Side-chain replacements in a minibinder against an FMN-binding protein

The target was a pyridoxamine 5'-phosphate oxidase-related FMN-binding protein from Actinomycetota.

Target sequence: MARRIATNTAVDREGLLEFLRSEKRAVLTTYRKDGGLQMSPVVYGVDDRGRVLVSTYPSRAKAANIRRRPQVSLCILGADFDDAWVQINGLATVIDLPDSVEVLVEYFRAVGGEHPNWQEYREAMVTQGKSVIVVEIESWGPIATGGFPATLAQE

Starting binder sequence: MEMTEAEKAYEEMKELIEEIKAGKYGSIEEAKYILYYLFIIVLNDEDDELLAFKGLDLFQQVKKLLEEQ

The two are predicted to dock like this:
């Protein structure tokens, strides 16, 4: 029987964005004040300009870390753990109320689609005090799947 | 400990799935409105970002069920 073989596929920006738009899950990595890493799971969206969006609250560690040091990485995941994944790297900005509201609309559109009542969504974002992280992608690795090295896949 | 608002919303999404499977819902428009309302609460949970992953799974599942009605 053939074994699953690990793959790595280099992609250009268009191929990267196609993959990113097909997924919604990631682990976001930011830098703590002491230089260590902080990692957290996030649900992300991609806007029409190819920016990665993550909703947050202004008091969260990821937001504080980004305000201090804007370099971030995300490991983009599929719904299943053994699905393809990619690391992206970029520069992040935290946008707070009131400017966050329209960016959060684009975030929700990317994640959930058209909301049946955008006015109620906007009001909820204001009431909850929501901010949004916006990532400009600078570099990325190959799209990868796990598996055996080719030499071990021989029967 | 009492459930958070996001945890309550997540449980309500699970109940919505069962109601749809049983044919116990008003209109598709009302079910979608409830789904989106609950999903926003779960997606925006302050203390449990893994609940957002679980909520995304349920949201997609319920949305698919409603489209099949």
């Amino acid at each position: 029987m053939a074994r699953r073989i690990a793959t790595n596929t280099a992609v250009d920006r268009e191929g990267l964005l196609e993959f990113l738009r097909s997924e919604k899950r990631a682990v976001l990595t930011t830098y703590r004040k002491d230089g260590g890493l902080q990692m957290s799971p996030v649900v992300y969206g991609v806007d029409d300009r190819g920016r990665v969006l993550v909703s947050t609250y202004p008091s969260r560690a990821k937001a504080a870390n980004i305000r201090r040091r804007p370099q971030v990485s995300l490991c983009i995941l599929g719904a299943d753990f053994d699905d393809a994944w990619v690391q992206i790297n970029g520069l992040a900005t935290v946008i707070d109320l009131p400017d966050s509201v329209e960016v959060l609309v684009e975030y929700f559109r990317a994640v959930g689609g058209e909301h049946p009542n955008w006015q109620e969504y906007r009001e909820a974002m204001v009431t909850q005090g929501k901010s949004v992280i916006v990532v400009e992608i600078e570099s990325w690795g190959p799209i990868a799947t796990g598996g055996f090295p080719a030499t071990l896949a021989q029967e | 400990m009492e459930m958070t608002e996001a945890e309550k919303a997540y449980e309500e999404m699970k109940e919505l799935i069962e109601e749809i499977k049983a044919g116990k819902y008003g209109s598709i428009e009302e079910a979608k409105y409830i789904l989106y309302y609950l999903f926003i609460i779960v997606l925006n949970d302050e203390d449990d970002e893994l609940l957002a992953f679980k909520g995304l799974d349920l949201f997609q599942q319920v949305k698919k069920l409603l489209e099949e009605q």

Nothing was measured; all structures and effects on binding were computed predictions.

K32R, I40V and Q60E, applied to the starting design, yielded a much tighter predicted binder. Arg32 gained a hydrogen bond to the target's Glu114 backbone, and Glu60 formed a salt bridge with target Lys24, which glutamine had only grazed. The smaller Val40 lost target His115 but kept Phe108 and Tyr121. The added polar contacts plausibly helped, and this mutant became the parent.

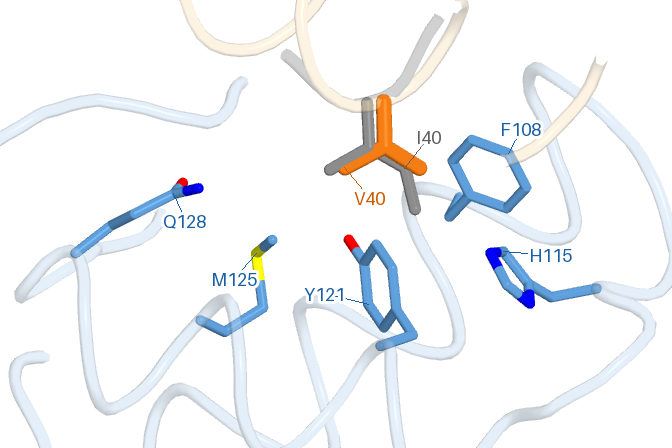
I40V with target Phe108, His115 and Tyr121, showing the old side chain in gray, the new in orange and target residues in blue. Throughout, dashed lines are the polar contacts of just the one model drawn; a bond that most other predictions lack is treated as absent in the text.

When introduced into this parent, D47H, L56F and F59L severely impaired predicted binding. The mutant could not be placed reliably, leaving its contacts unknown. In the parent, Asp47 had paired with target Arg60, Leu56 had rested against target Lys24, Arg25 and Val43, and Phe59 had covered target Gly112.

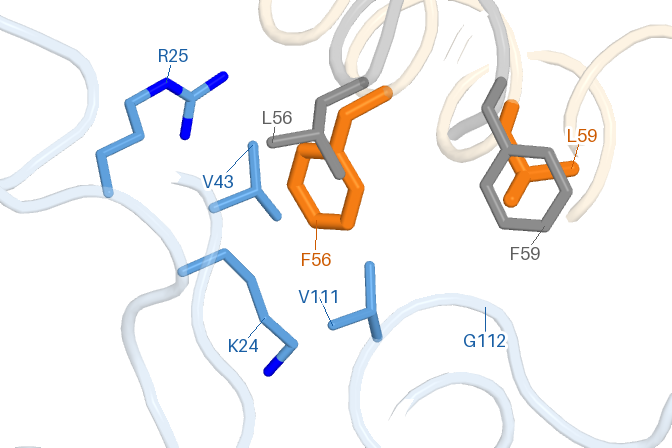
L56F and F59L with target Lys24, Arg25, Val43 and Gly112.

Y36F, N44S and D57P were predicted to reduce affinity greatly, and no dependable complex emerged. The replacements removed side-chain groups that had bonded to target Gly112, Gln128 and Arg25, respectively. Proline may also have distorted the binder's third helix.

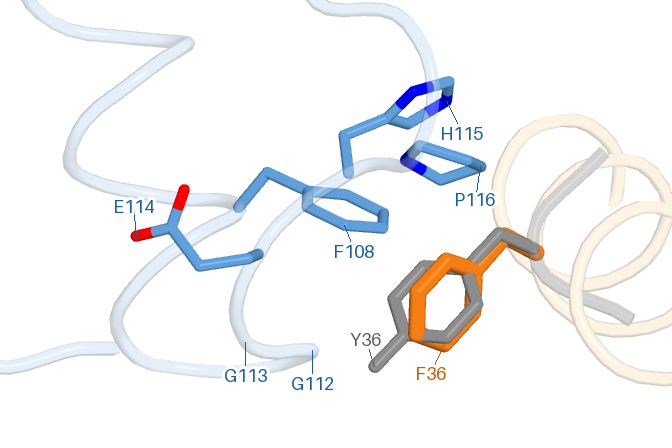
Y36F with target Phe108, Gly112, His115 and Pro116.

For F39V, E49S and F53N, the computed verdict was a large loss. Val39 no longer reached target Val111, and Ser49 gave up the salt bridge to target Lys62. Asn53 hydrogen-bonded to target Arg25 but left the Pro41, Val42 and Val43 patch that phenylalanine had covered, suggesting a cost from lost nonpolar packing.

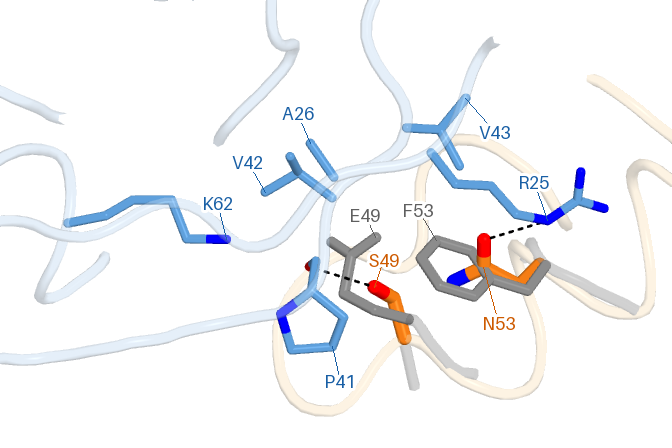
F53N and E49S with target Arg25, Pro41, Val43 and Lys62.

L43Q and A52K yielded a much looser binder in the prediction. Binder Leu43 had nestled against target Val43, Tyr107 and Phe108, whereas polar glutamine hardly engaged that surface. Lys52 also brought a positive charge near target Arg60, so lost packing, repulsion or both could have been responsible.

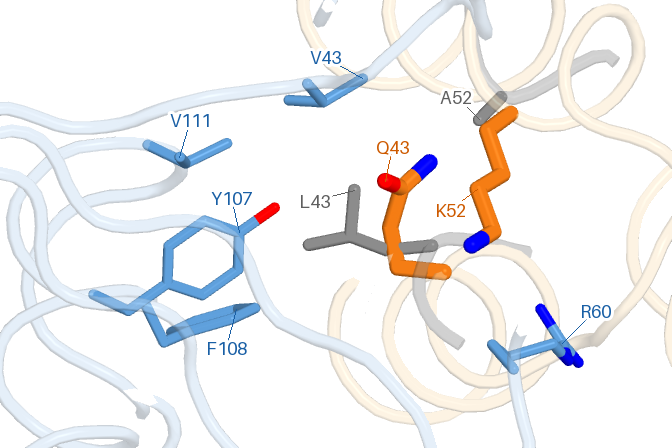
L43Q and A52K with target Val43, Arg60, Tyr107 and Phe108.

Introducing V40M, E49F and E60W strongly impaired modelled binding. The longer Met40 left target Phe108 for Ala124 and Met125. Phe49 and Trp60 forfeited the salt bridges to target Lys62 and Lys24. New bonds from Trp60 to the target's Val111 backbone, and from binder Glu46 to target Thr56 and Lys130, apparently did not compensate.

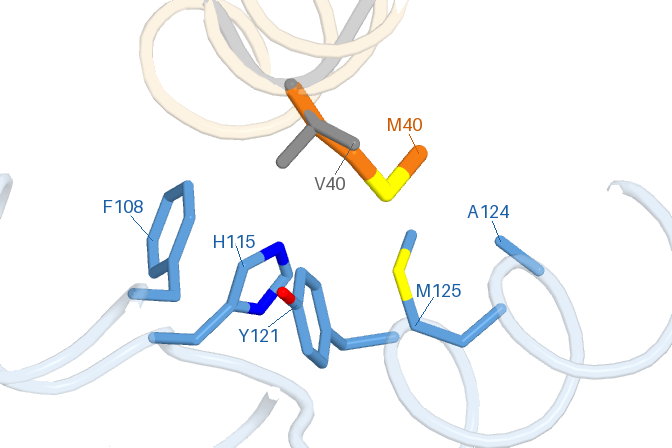
V40M with target Phe108, Tyr121, Ala124 and Met125.

Compared with the parent, L50V, D57N and K63R were predicted to reduce affinity sharply. Val50 fell short of target Pro41, and Asn57 held target Arg25 by a hydrogen bond in place of a salt bridge. Binder Phe53 also lost its backbone bond to that arginine. These losses seemed to outweigh a new bond from Arg63 to the target's Gly112 backbone.

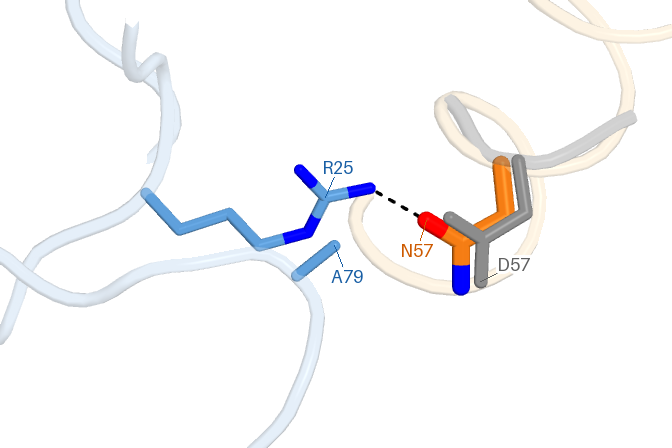
D57N with target Arg25 and Ala79.

For I34E and N44S, the predicted verdict was a gain. Binder position 34 made no lasting target contact before or after. Ser44 kept the backbone bond to target Tyr57 and still touched Gln128, though without asparagine's hydrogen bond. Binder Leu43 left target Val43 and gained a backbone bond to Lys130, an adjustment that may have helped. This mutant became the parent.

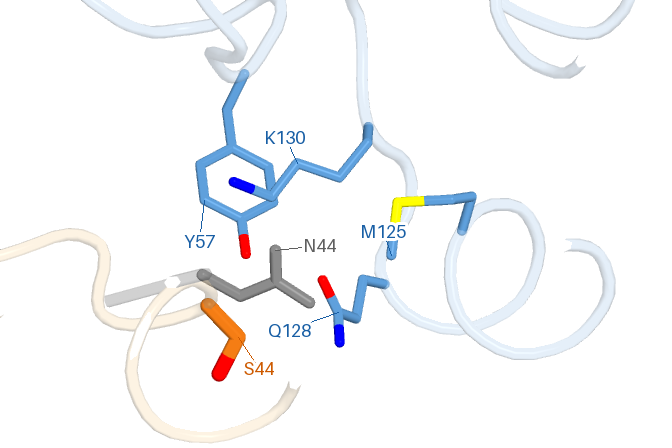
N44S with target Tyr57, Gln128 and Lys130.

Y36R, F39Y and E60P, applied to the new parent, yielded a far looser predicted binder with no reliable placement. Binder Tyr36 and Phe39 had both leaned on target Phe108, where more polar groups might fit poorly. Pro60 removed the charge that had paired with target Lys24 and could have strained the third helix.

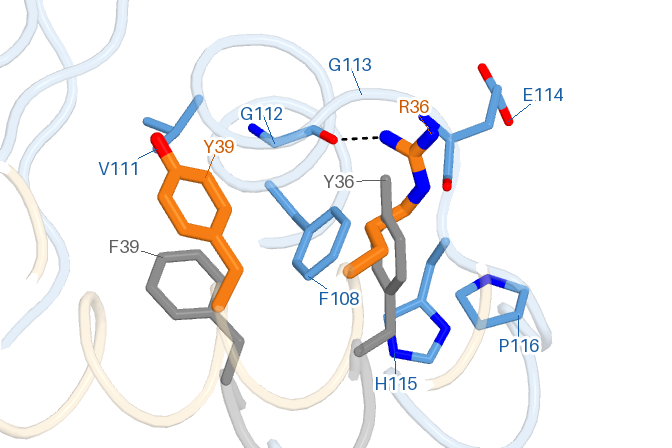
Y36R and F39Y with target Phe108, Val111, His115 and Pro116.

When introduced together, R32Y, F53L and L56D greatly impaired predicted binding and left the complex uncertain. The parent's Arg32 had bonded to target Glu114, while its Phe53 and Leu56 had both lain against target Arg25 and Val43. Shrinking one hydrophobic side chain and charging the other probably disturbed that packing.

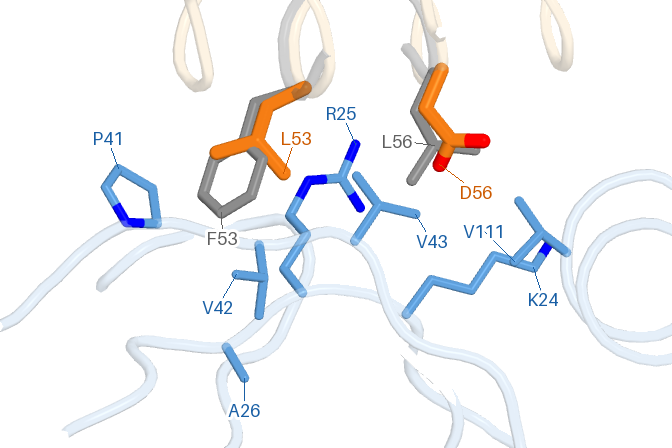
F53L and L56D, overlaid on the parent's pose, with target Lys24, Arg25, Pro41 and Val43.

Y36Q, E46M, L56Q and F59L were expected to reduce affinity far below the parent's. No trustworthy arrangement was available to show why. The mutant lacked the rings that had met target Phe108 and Gly112, the leucine beside target Lys24, and the acidic side chain near target Tyr57 and Arg60.

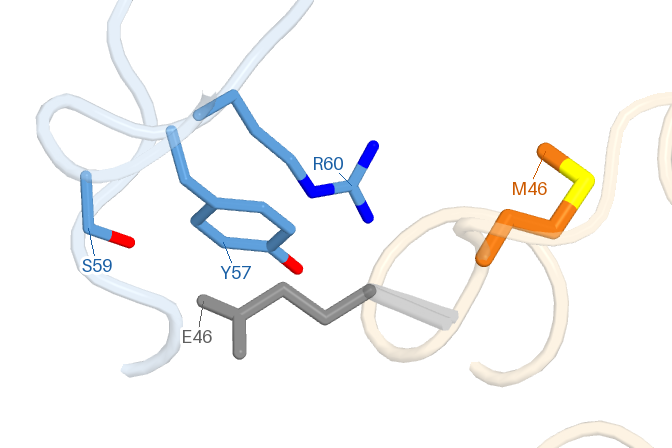
E46M, overlaid on the parent's pose, with target Tyr57, Ser59 and Arg60.

R32E, V40S, S44D and D57E registered a large computed loss, again without a credible binding mode. Glu32 reversed the charge of the side chain that had bonded to target Glu114, and Ser40 removed nonpolar surface that had met target Phe108 and Tyr121. Their effects could not be separated from those of the binder's Asp44 and Glu57.

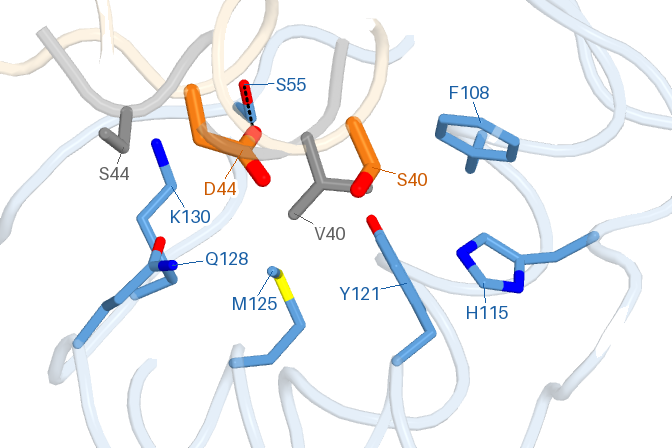
S44D and V40S with target Phe108, Tyr121, Gln128 and Lys130.

Y33V, D45Q and L56Y yielded a much looser modelled binder. Val33 still touched target Pro116, and binder position 45 remained out of steady contact. The bulkier Tyr56 exchanged target Val43 for Val111, while binder Glu60 lost its salt bridge to target Lys24, which suggested crowding along the third helix.

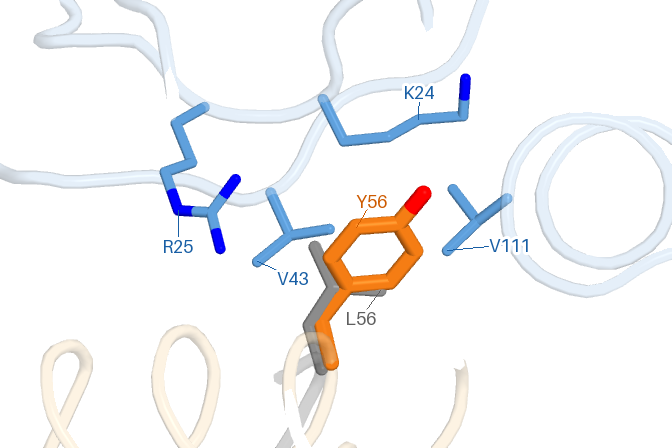
L56Y with target Lys24, Arg25, Val43 and Val111.

When introduced into the parent, M1H, I17K, Y37S and E49P improved predicted binding. Binder positions 1, 17 and 37 had little or no target contact throughout. Pro49 stayed against target Pro41 but gave up the salt bridge to Lys62. Nearby, binder Glu46 gained a bond to the target's Thr56 backbone and a salt bridge with Lys130. Proline near the start of the third helix may have settled the preceding loop, although it was not tested alone. This mutant became the parent.

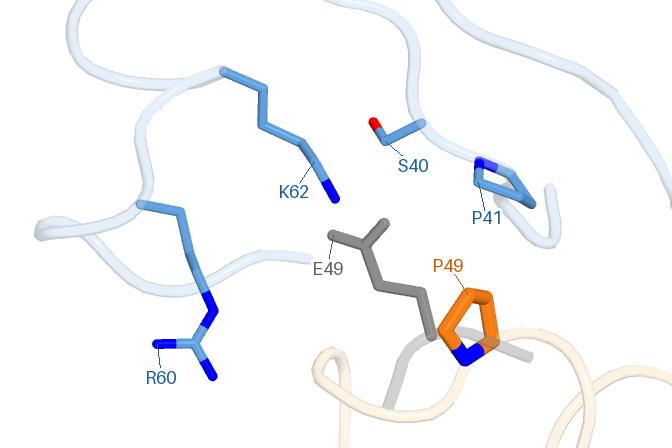
E49P with target Pro41, Arg60 and Lys62.

S27T and Y36F were predicted to preserve affinity at about the same level, and the parent was retained. Binder position 27 lay outside the interface. Phe36 kept the ring contacts with target Phe108, His115 and Pro116 but lost the bond to Gly112, implying that the tyrosine hydroxyl contributed little.

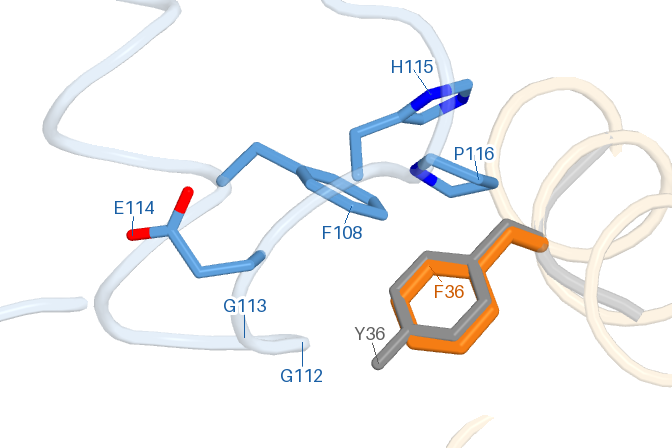
Y36F with target Phe108 and the loop from Gly112 to Pro116.

For R32F and F53E, the predicted verdict was a heavy loss. Phe32 could not keep the bond to the target's Glu114 backbone. Glu53 formed a salt bridge with target Arg25 but abandoned Pro41, Val42 and Val43, so charge pairing appeared insufficient to offset the combined losses.

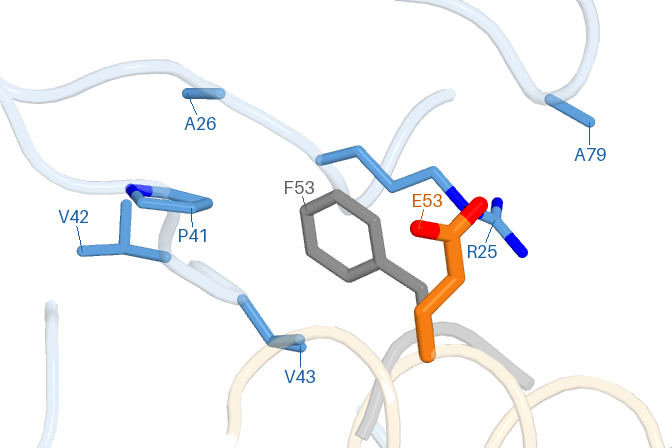
F53E with target Arg25, Pro41, Val42 and Val43.

R32E, Y33F, V40I and E46D yielded a far looser predicted binder. Glu32 and Phe33 lost the hydrogen bonds to target Glu114 and Glu120, while Ile40 regained target His115. The shorter Asp46 still paired with target Arg60 and Lys62 but missed Lys130 and the Thr56 backbone, suggesting that reach mattered alongside charge.

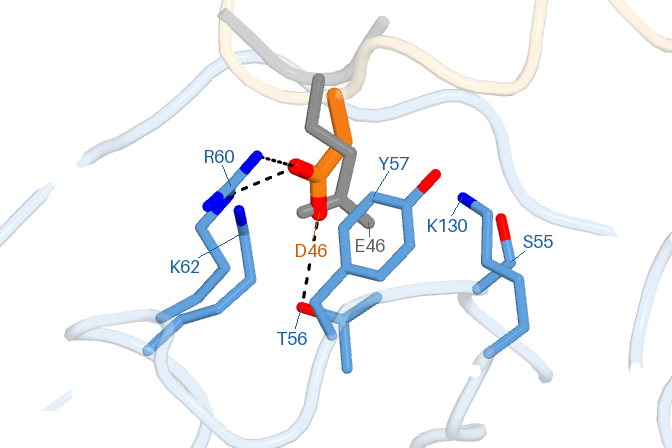
E46D with target Thr56, Arg60, Lys62 and Lys130.

Introducing R32F, Y33R, F53A and D57H severely impaired computed binding. Phe32 and Arg33 lacked the bonds to target Glu114 and Glu120, and Ala53 only brushed target Arg25 and Val43, probably leaving a gap. His57, like the parent's aspartate, scarcely met target Arg25.

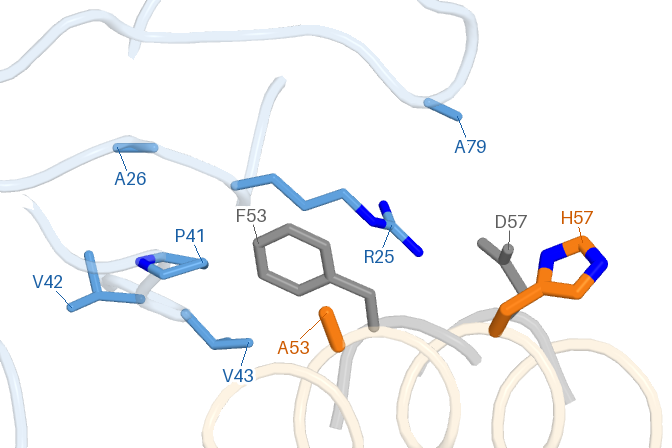
F53A and D57H with target Arg25, Pro41 and Val43.

The best design carried M1H, I17K, K32R, I34E, Y37S, I40V, N44S, E49P and Q60E. It had a confidently modelled interface and was predicted to bind far better than the starting design.

Final binder sequence: HEMTEAEKAYEEMKELKEEIKAGKYGSIEEARYELYSLFVIVLSDEDDPLLAFKGLDLFEQVKKLLEEQ

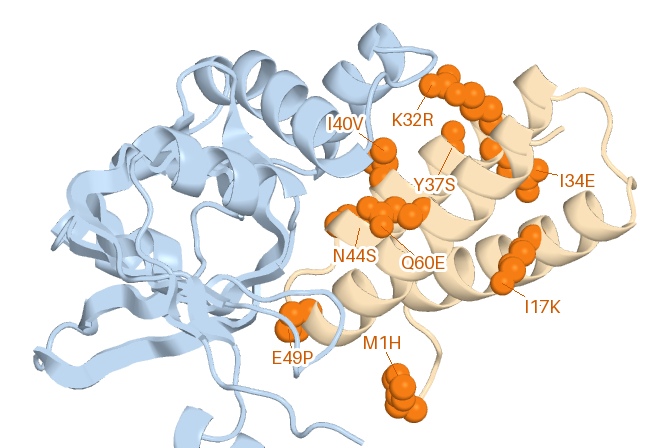
The final complex, with the target pale blue, the binder pale orange and side chains differing from the start as orange spheres.

Because replacements came in groups, preferences at single positions remained inferences. The predictions favored hydrophobic binder residues around target Phe108: an aromatic ring at position 36, with or without a hydroxyl, together with Phe39, Val40 and Leu43. They also favored binder Phe53 across target Arg25, Pro41, Val42 and Val43, with the binder's Pro49 and Leu56 alongside.

Among polar contacts, the predictions favored acidic binder residues facing the target's basic ones: Glu46 reaching Arg60, Lys62 and Lys130, Asp47 at Arg60, and Glu60 at Lys24. Binder Arg32, Tyr33 and Ser44 supplied hydrogen bonds to target Glu114, Glu120 and Tyr57, respectively. The changes to avoid in the binder, all seen in mutants predicted to bind much worse, were smaller or polar residues at 39 and 53, polar residues at 40 and 43, aromatic or polar residues at 56, lysine at 52, loss of Arg32 or Asp57, and proline within the third helix at 57 or 60.